# Shaping a helical minibinder against a putative bacterial peptidase

Our target was a putative peptidase domain protein from bacteria, possibly one domain of a larger chain. Its binding site combined helical surfaces with a short strand whose backbone was available for hydrogen bonding.

The target sequence: MESVPALSLAERDRRWGLARELMRRTGVDALIVYGDREAGAPAAFNVDGYFTNDRLGSIVLFVRDEAPTVLTFASMMIADHLQARYRGDTQWIEPDQIFVGKTGSHLAAALKHRGVSSGPVGVLGLEPYPPFYFDGAIPFRTLHAVTEALPDISLVPVYRQFFELARCAARRNSAWSVTPRVSASGCVTR

The starting binder, 64 residues long: MWQIILDLLQEASHLKNRKAKKKVFELIEKIIEMLLDGIEEGSEEVQEAVKKAQRELKKAQRAD

The binder's first helix lay against target Ser75, Met76, Ile78 and Ala79 and reached the strand at Phe99 and Val100. A loop passed target His113, and the second helix ran from target Asp96 across to Leu82, Arg85 and Tyr86.

Every structure and binding effect here came from computation rather than measurement. We compared each mutant with the best design up to that point, the baseline. Substitutions always refer to the binder.

## Lys21Arg and Glu29Met

Lys21Arg with Glu29Met versus the baseline: a large predicted advantage to the baseline. In the second helix, Lys21 had hydrogen-bonded to the target backbone at Asp96 and Ile98, while Glu29 had rested on target Leu82 and formed a salt bridge with Arg85. Methionine could not supply that charge, but the mutant had no reliable bound structure, and we could blame neither substitution alone.

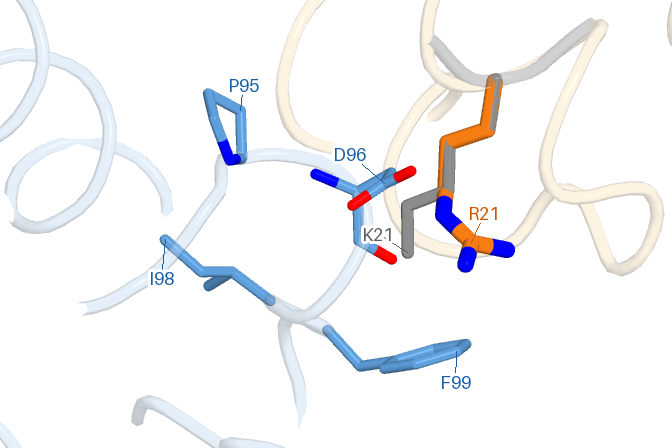
Lys21Arg overlaid on the baseline pose, with the old side chain gray, the new one orange, and target Pro95, Asp96, Ile98 and Phe99 blue. In every panel, a dashed line is a polar contact in that particular model; some don't hold up in repeat predictions, and the text doesn't count them.

## Ser13Arg

Introducing Ser13Arg into the binder sharply decreased its predicted affinity. Ser13, in the first helix, had nestled against target Phe99 and Val100 and hydrogen-bonded to the Val100 backbone. The mutant could not be placed with confidence, plausibly because arginine was too large for so close an approach.

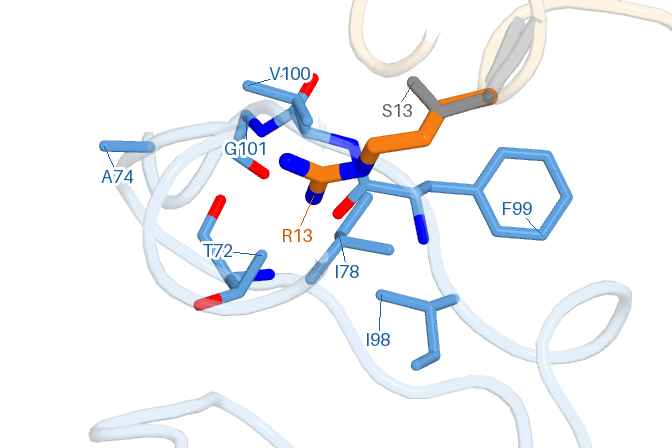
Ser13Arg overlaid on the baseline pose, near target Ile78, Ile98, Phe99 and Val100.

## Lys16Met and Leu36Ser

Our calculations indicated that Lys16Met with Leu36Ser strongly favored complex formation, and this mutant became the baseline. In the loop, Met16 lay against target His113, as lysine had. In the second helix, Ser36 kept leucine's contact with target Tyr86 but lost Gln83, which binder Ile32 picked up. This comparison alone could not apportion the credit.

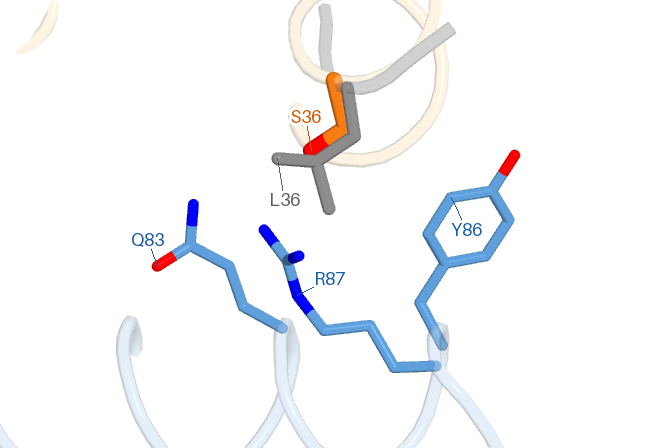
Leu36Ser beside target Gln83, Tyr86 and Arg87.

## Ser36Leu

It was the reversion Ser36Leu that came next: predicted binding improved, and we carried it forward. Leucine again spanned target Gln83 and Tyr86, probably covering them better than serine, while binder Ile32 let go of Gln83.

The baseline now differed from the start only by Lys16Met, so the earlier gain belonged to methionine. A flexible, uncharged chain may have suited the ring of target His113 better than a positively charged one.

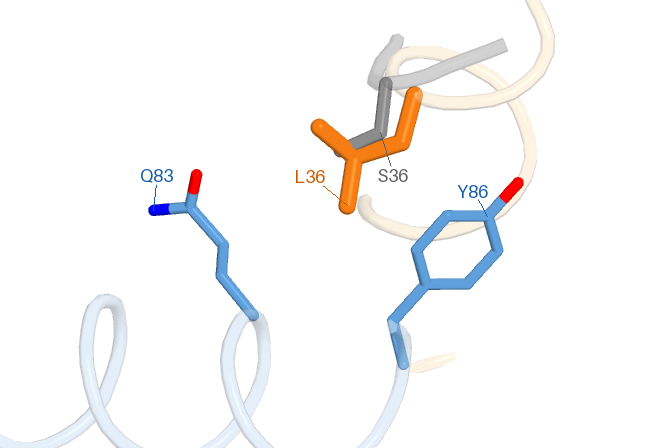
Ser36Leu beside target Gln83 and Tyr86.

## Asp37Thr

Asp37Thr versus the baseline: advantage to the baseline in computed binding. Asp37, in the second helix, had both leaned on target Tyr86 and hydrogen-bonded to it, whereas threonine only grazed it. The carboxylate was probably the better-placed acceptor for the tyrosine hydroxyl.

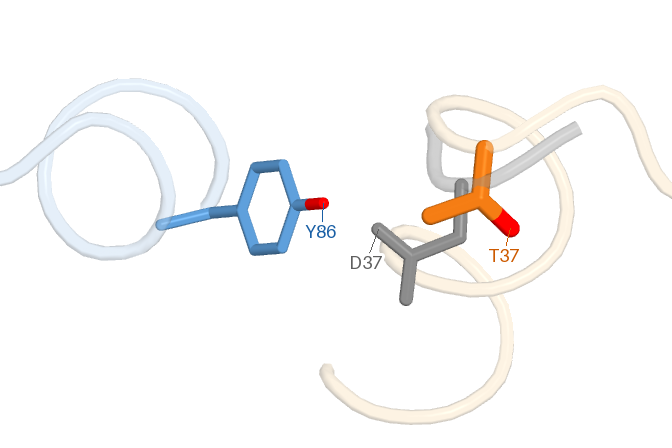
Asp37Thr beside target Tyr86.

## Gln10Glu and Glu33Asn

Introducing Gln10Glu and Glu33Asn increased the binder's predicted affinity, and both joined the baseline. Position 10, in the first helix, still touched target Val100, and position 33, in the second, still touched target Tyr86. In effect, a negative charge had moved between helices. The contacts did not explain the gain or say which substitution supplied it.

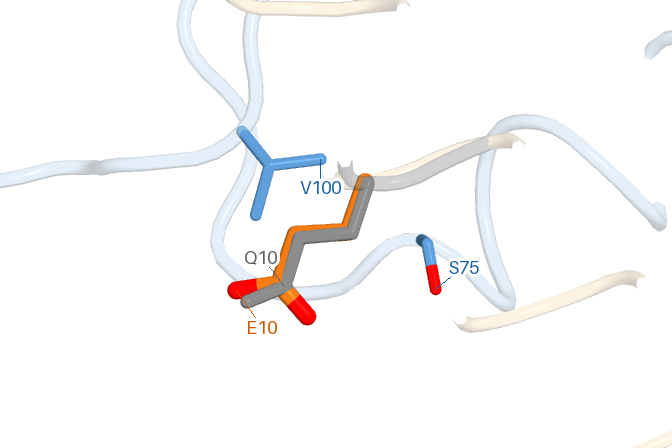
Gln10Glu beside target Ser75 and Val100.

## Ser13Ile and Glu29Leu

Our calculations indicated that Ser13Ile with Glu29Leu strongly disfavored complex formation. No trustworthy pose emerged. These hydrocarbon side chains could replace neither serine's hydroxyl near target Val100 nor glutamate's charge beside target Arg85, and either loss may have mattered.

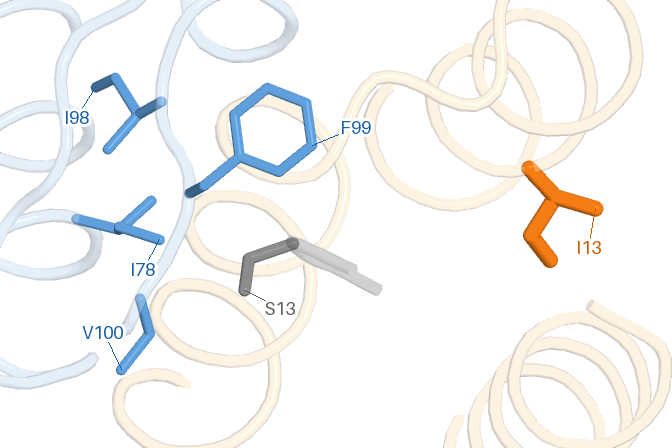
Ser13Ile overlaid on the baseline pose, near target Ile78, Ile98, Phe99 and Val100.

## Leu15Gln

It was Leu15Gln that we examined here: predicted binding worsened. Both side chains merely brushed target Phe99 from the loop, and binder Met16 even gained a contact with that ring. The contacts left the loss unexplained, though leucine may have helped the loop hold its shape.

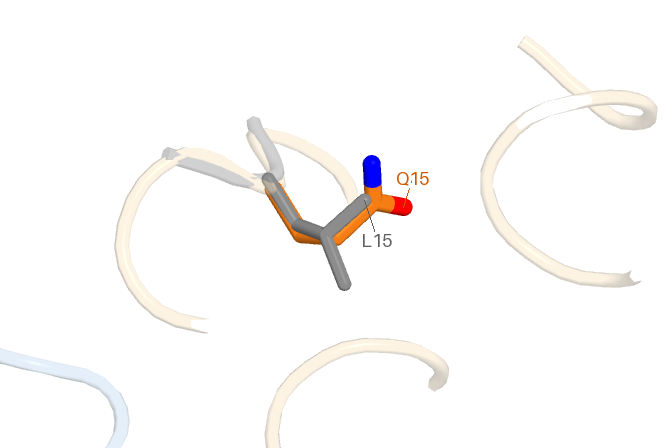
Leu15Gln, with no target residue near enough to be drawn.

## Leu15Ile and Glu29Met

Leu15Ile with Glu29Met versus the baseline: a wide predicted margin for the baseline. Ile15 stayed at the fringe of target Phe99. Met29 lost the salt bridge to target Arg85 and scarcely reached Leu82. Farther along, binder Leu36 and Asp37 stopped packing against target Gln83 and Tyr86, respectively. That suggested Glu29 helped seat the second helix, although Leu15Ile could have contributed.

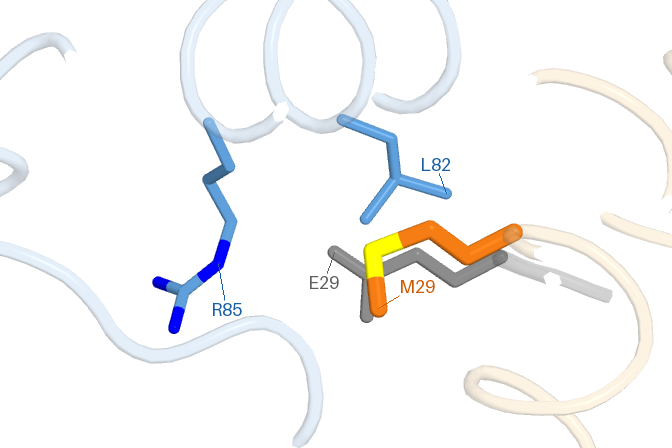
Glu29Met beside target Leu82 and Arg85.

## Met16Thr

Introducing Met16Thr greatly decreased the modelled affinity. Methionine had reached from the loop to target His113, whereas the mutant had no dependable pose. Threonine was uncharged too, so removing lysine's charge seemed insufficient; length and flexibility probably counted as well.

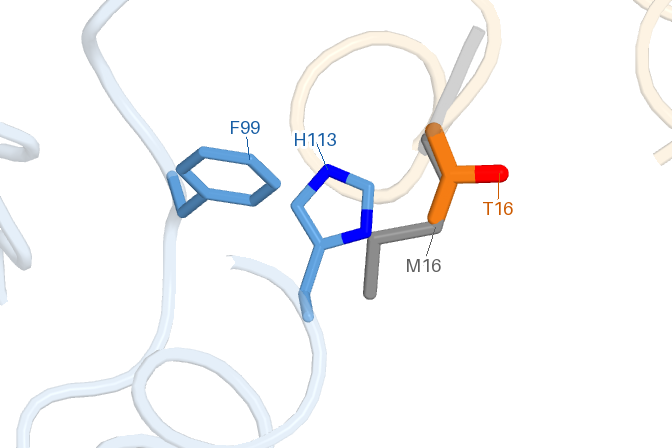
Met16Thr overlaid on the baseline pose, near target Phe99 and His113.

## Leu9His and Leu15Phe

Our calculations indicated that Leu9His with Leu15Phe weighed heavily against complex formation. Leu9, in the first helix, had covered target Ile78 and Ala79, while Leu15 had hardly met the target. Polar histidine may have been a poor match for that nonpolar patch, but the mutant's placement was uncertain and the two effects were inseparable.

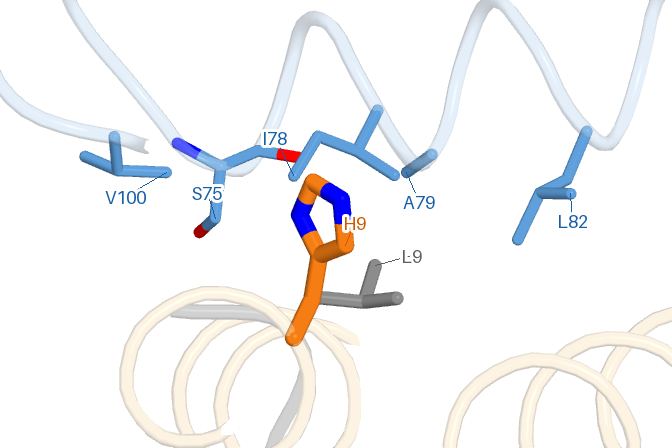
Leu9His overlaid on the baseline pose, near target Ile78, Ala79 and Leu82.

## Trp2Phe and Ser13Ala

It was the turn of Trp2Phe with Ser13Ala: predicted binding became far worse. In the baseline, Trp2 at the start of the first helix only skimmed target Gln83, while Ser13 held its hydrogen bond to the strand. The missing hydroxyl was a natural suspect, but this pair gave no convincing pose and could not settle the matter.

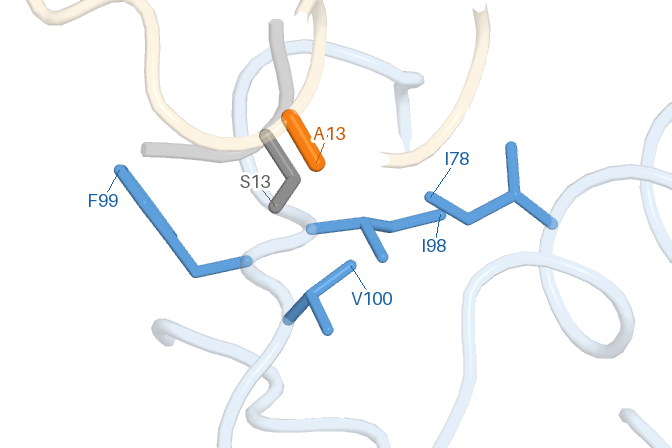
Ser13Ala beside target Ile78, Ile98, Phe99 and Val100.

## Lys21Tyr and Phe25Val

Lys21Tyr with Phe25Val versus the baseline: the baseline led by far in computed binding. In the second helix, Phe25 had spanned target Ile78, Pro95 and Asp96, next to Lys21 and its hydrogen bonds to the target backbone. The mutant's position remained unresolved. Valine offered less surface and tyrosine lacked lysine's charged amine, so either could have undermined this region.

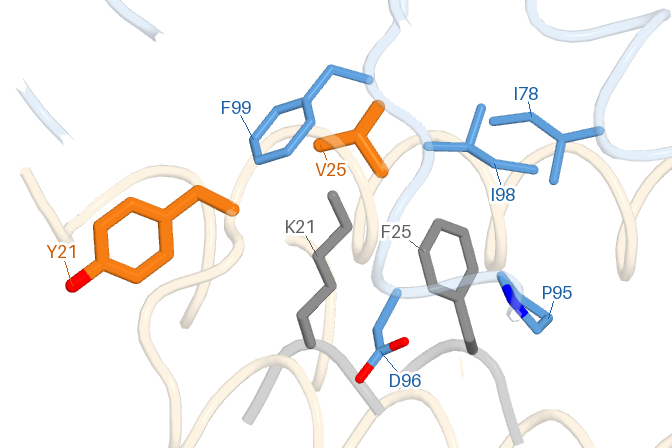
Phe25Val and Lys21Tyr overlaid on the baseline pose, near target Ile78, Pro95, Asp96 and Ile98.

## Leu9Phe

Introducing Leu9Phe steeply lowered the predicted affinity. Where leucine had fitted against target Ile78 and Ala79, phenylalanine gave no reliable complex. Being hydrophobic was apparently not enough, and the rigid ring may have needed more room than the patch allowed.

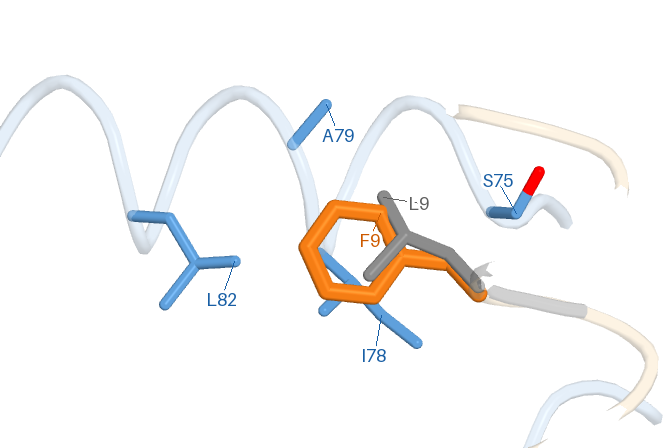
Leu9Phe overlaid on the baseline pose, near target Ser75, Ile78, Ala79 and Leu82.

## Ser13Ala

Our calculations indicated that Ser13Ala alone strongly disfavored complex formation. Alanine still sat against target Phe99 and Val100, but the hydrogen bond to the Val100 backbone was gone. With packing preserved and no bulk added, this pointed to the hydroxyl itself, consistent with the losses in the other Ser13 mutants.

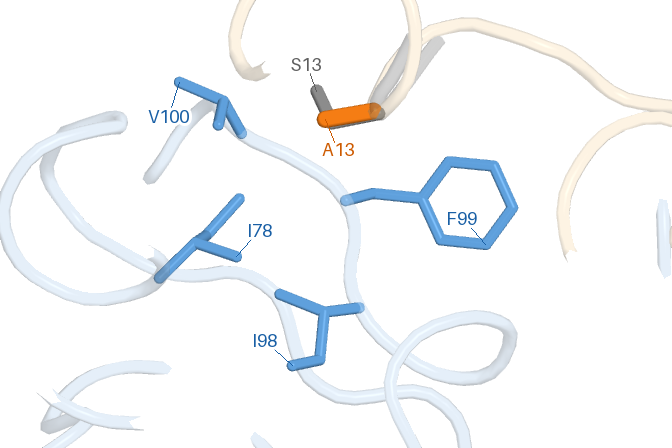
Ser13Ala with target Ile78, Ile98, Phe99 and Val100.

## Leu6Ile

It was Leu6Ile whose consequences we followed next: modelled binding weakened. This first-helix position kept its backbone hydrogen bond with target Ser75 and its contact with Met76, and it now packed against Ser75 too. No lost contact accounted for the result. Isoleucine, branched close to the backbone, may have sat less comfortably in the helix.

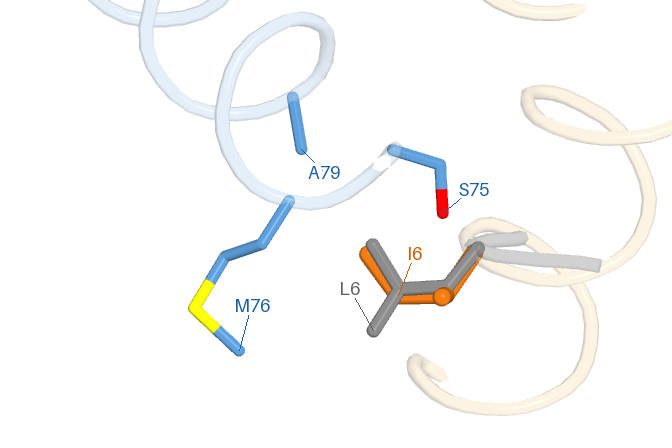
Leu6Ile beside target Ser75, Met76 and Ala79.

## Asn33Val

Asn33Val versus the baseline: a large advantage to the baseline in predicted binding. Both residues lay against target Tyr86, so the contacts offered no explanation. Since glutamate and asparagine had each served here, the position perhaps preferred a polar side chain, or one without valine's early branch.

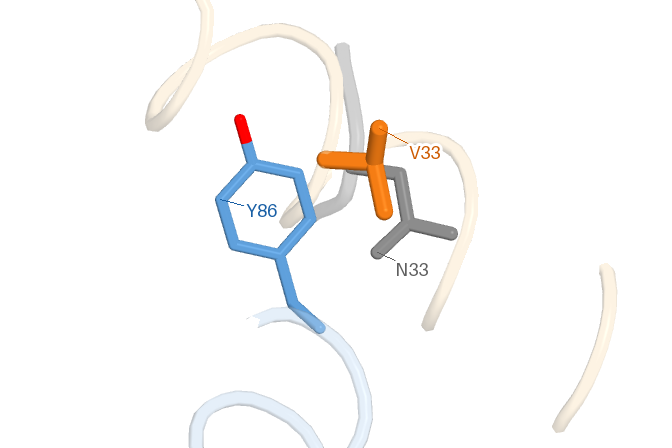
Asn33Val beside target Tyr86.

## Leu9Val and Leu36Phe

Introducing Leu9Val and Leu36Phe greatly reduced the expected affinity. No bound arrangement could be trusted. Valine may have fallen short of target Ile78 and Ala79, or phenylalanine may have crowded target Gln83 and Tyr86; the pair could not distinguish these possibilities.

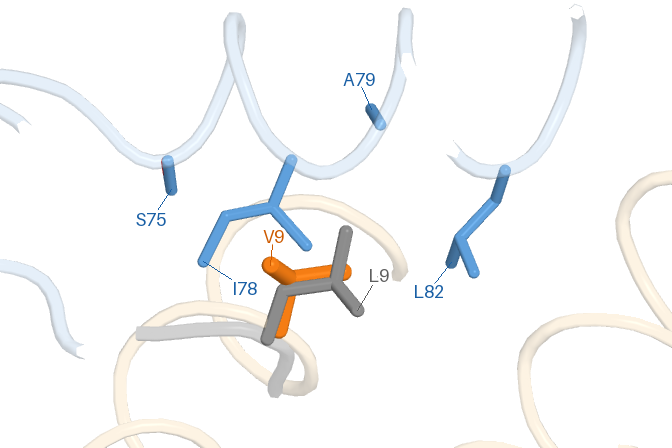
Leu9Val beside target Ser75, Ile78, Ala79 and Leu82.

## Gln10Glu, Lys16Met and Glu33Asn together

The best design overall carried Gln10Glu, Lys16Met and Glu33Asn, with Leu36 restored. Its predicted binding was far better than that of the starting binder, and its interface was modelled with confidence.

The final sequence: MWQIILDLLEEASHLMNRKAKKKVFELIEKIINMLLDGIEEGSEEVQEAVKKAQRELKKAQRAD

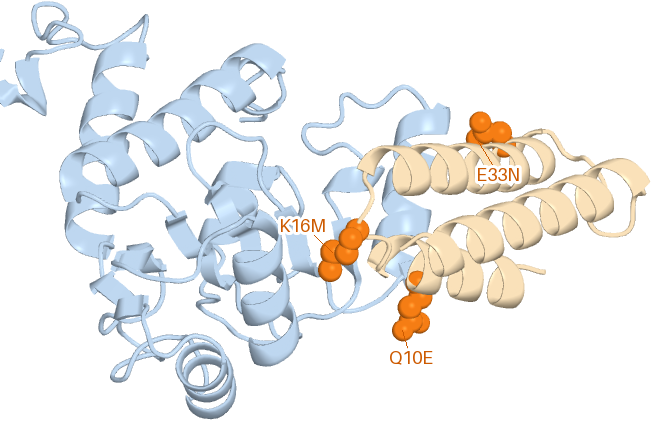
The whole final complex, with the target pale blue, the binder pale orange, and the side chains from Gln10Glu, Lys16Met and Glu33Asn as orange spheres.

## What this target wanted from a binder

In the binder's first helix, the predictions favored a small hydrogen-bonding serine at position 13, facing the target Val100 backbone, and leucines at 6 and 9 against target Met76, Ile78 and Ala79. In the loop, they favored leucine at 15 and a long, uncharged methionine at 16 beside target His113, the clearest single gain.

In the second helix, they favored keeping Glu29 opposite target Arg85, and Lys21 and Phe25 around target Asp96, though these were changed only in pairs. Around target Tyr86, the preferred set was a polar Asn33, a nonpolar Leu36 and a hydrogen-bonding Asp37, with the gain from Asn33 seen only alongside Glu10. Binder His14, Arg18 and Ile32 also made contacts but were never varied.

The predictions argued against removing the hydroxyl at 13, putting a ring at 9, making 15 polar, or shrinking 36. They also argued against side chains branched next to the backbone at 6, 16, 33 and 37, even where the contacts survived.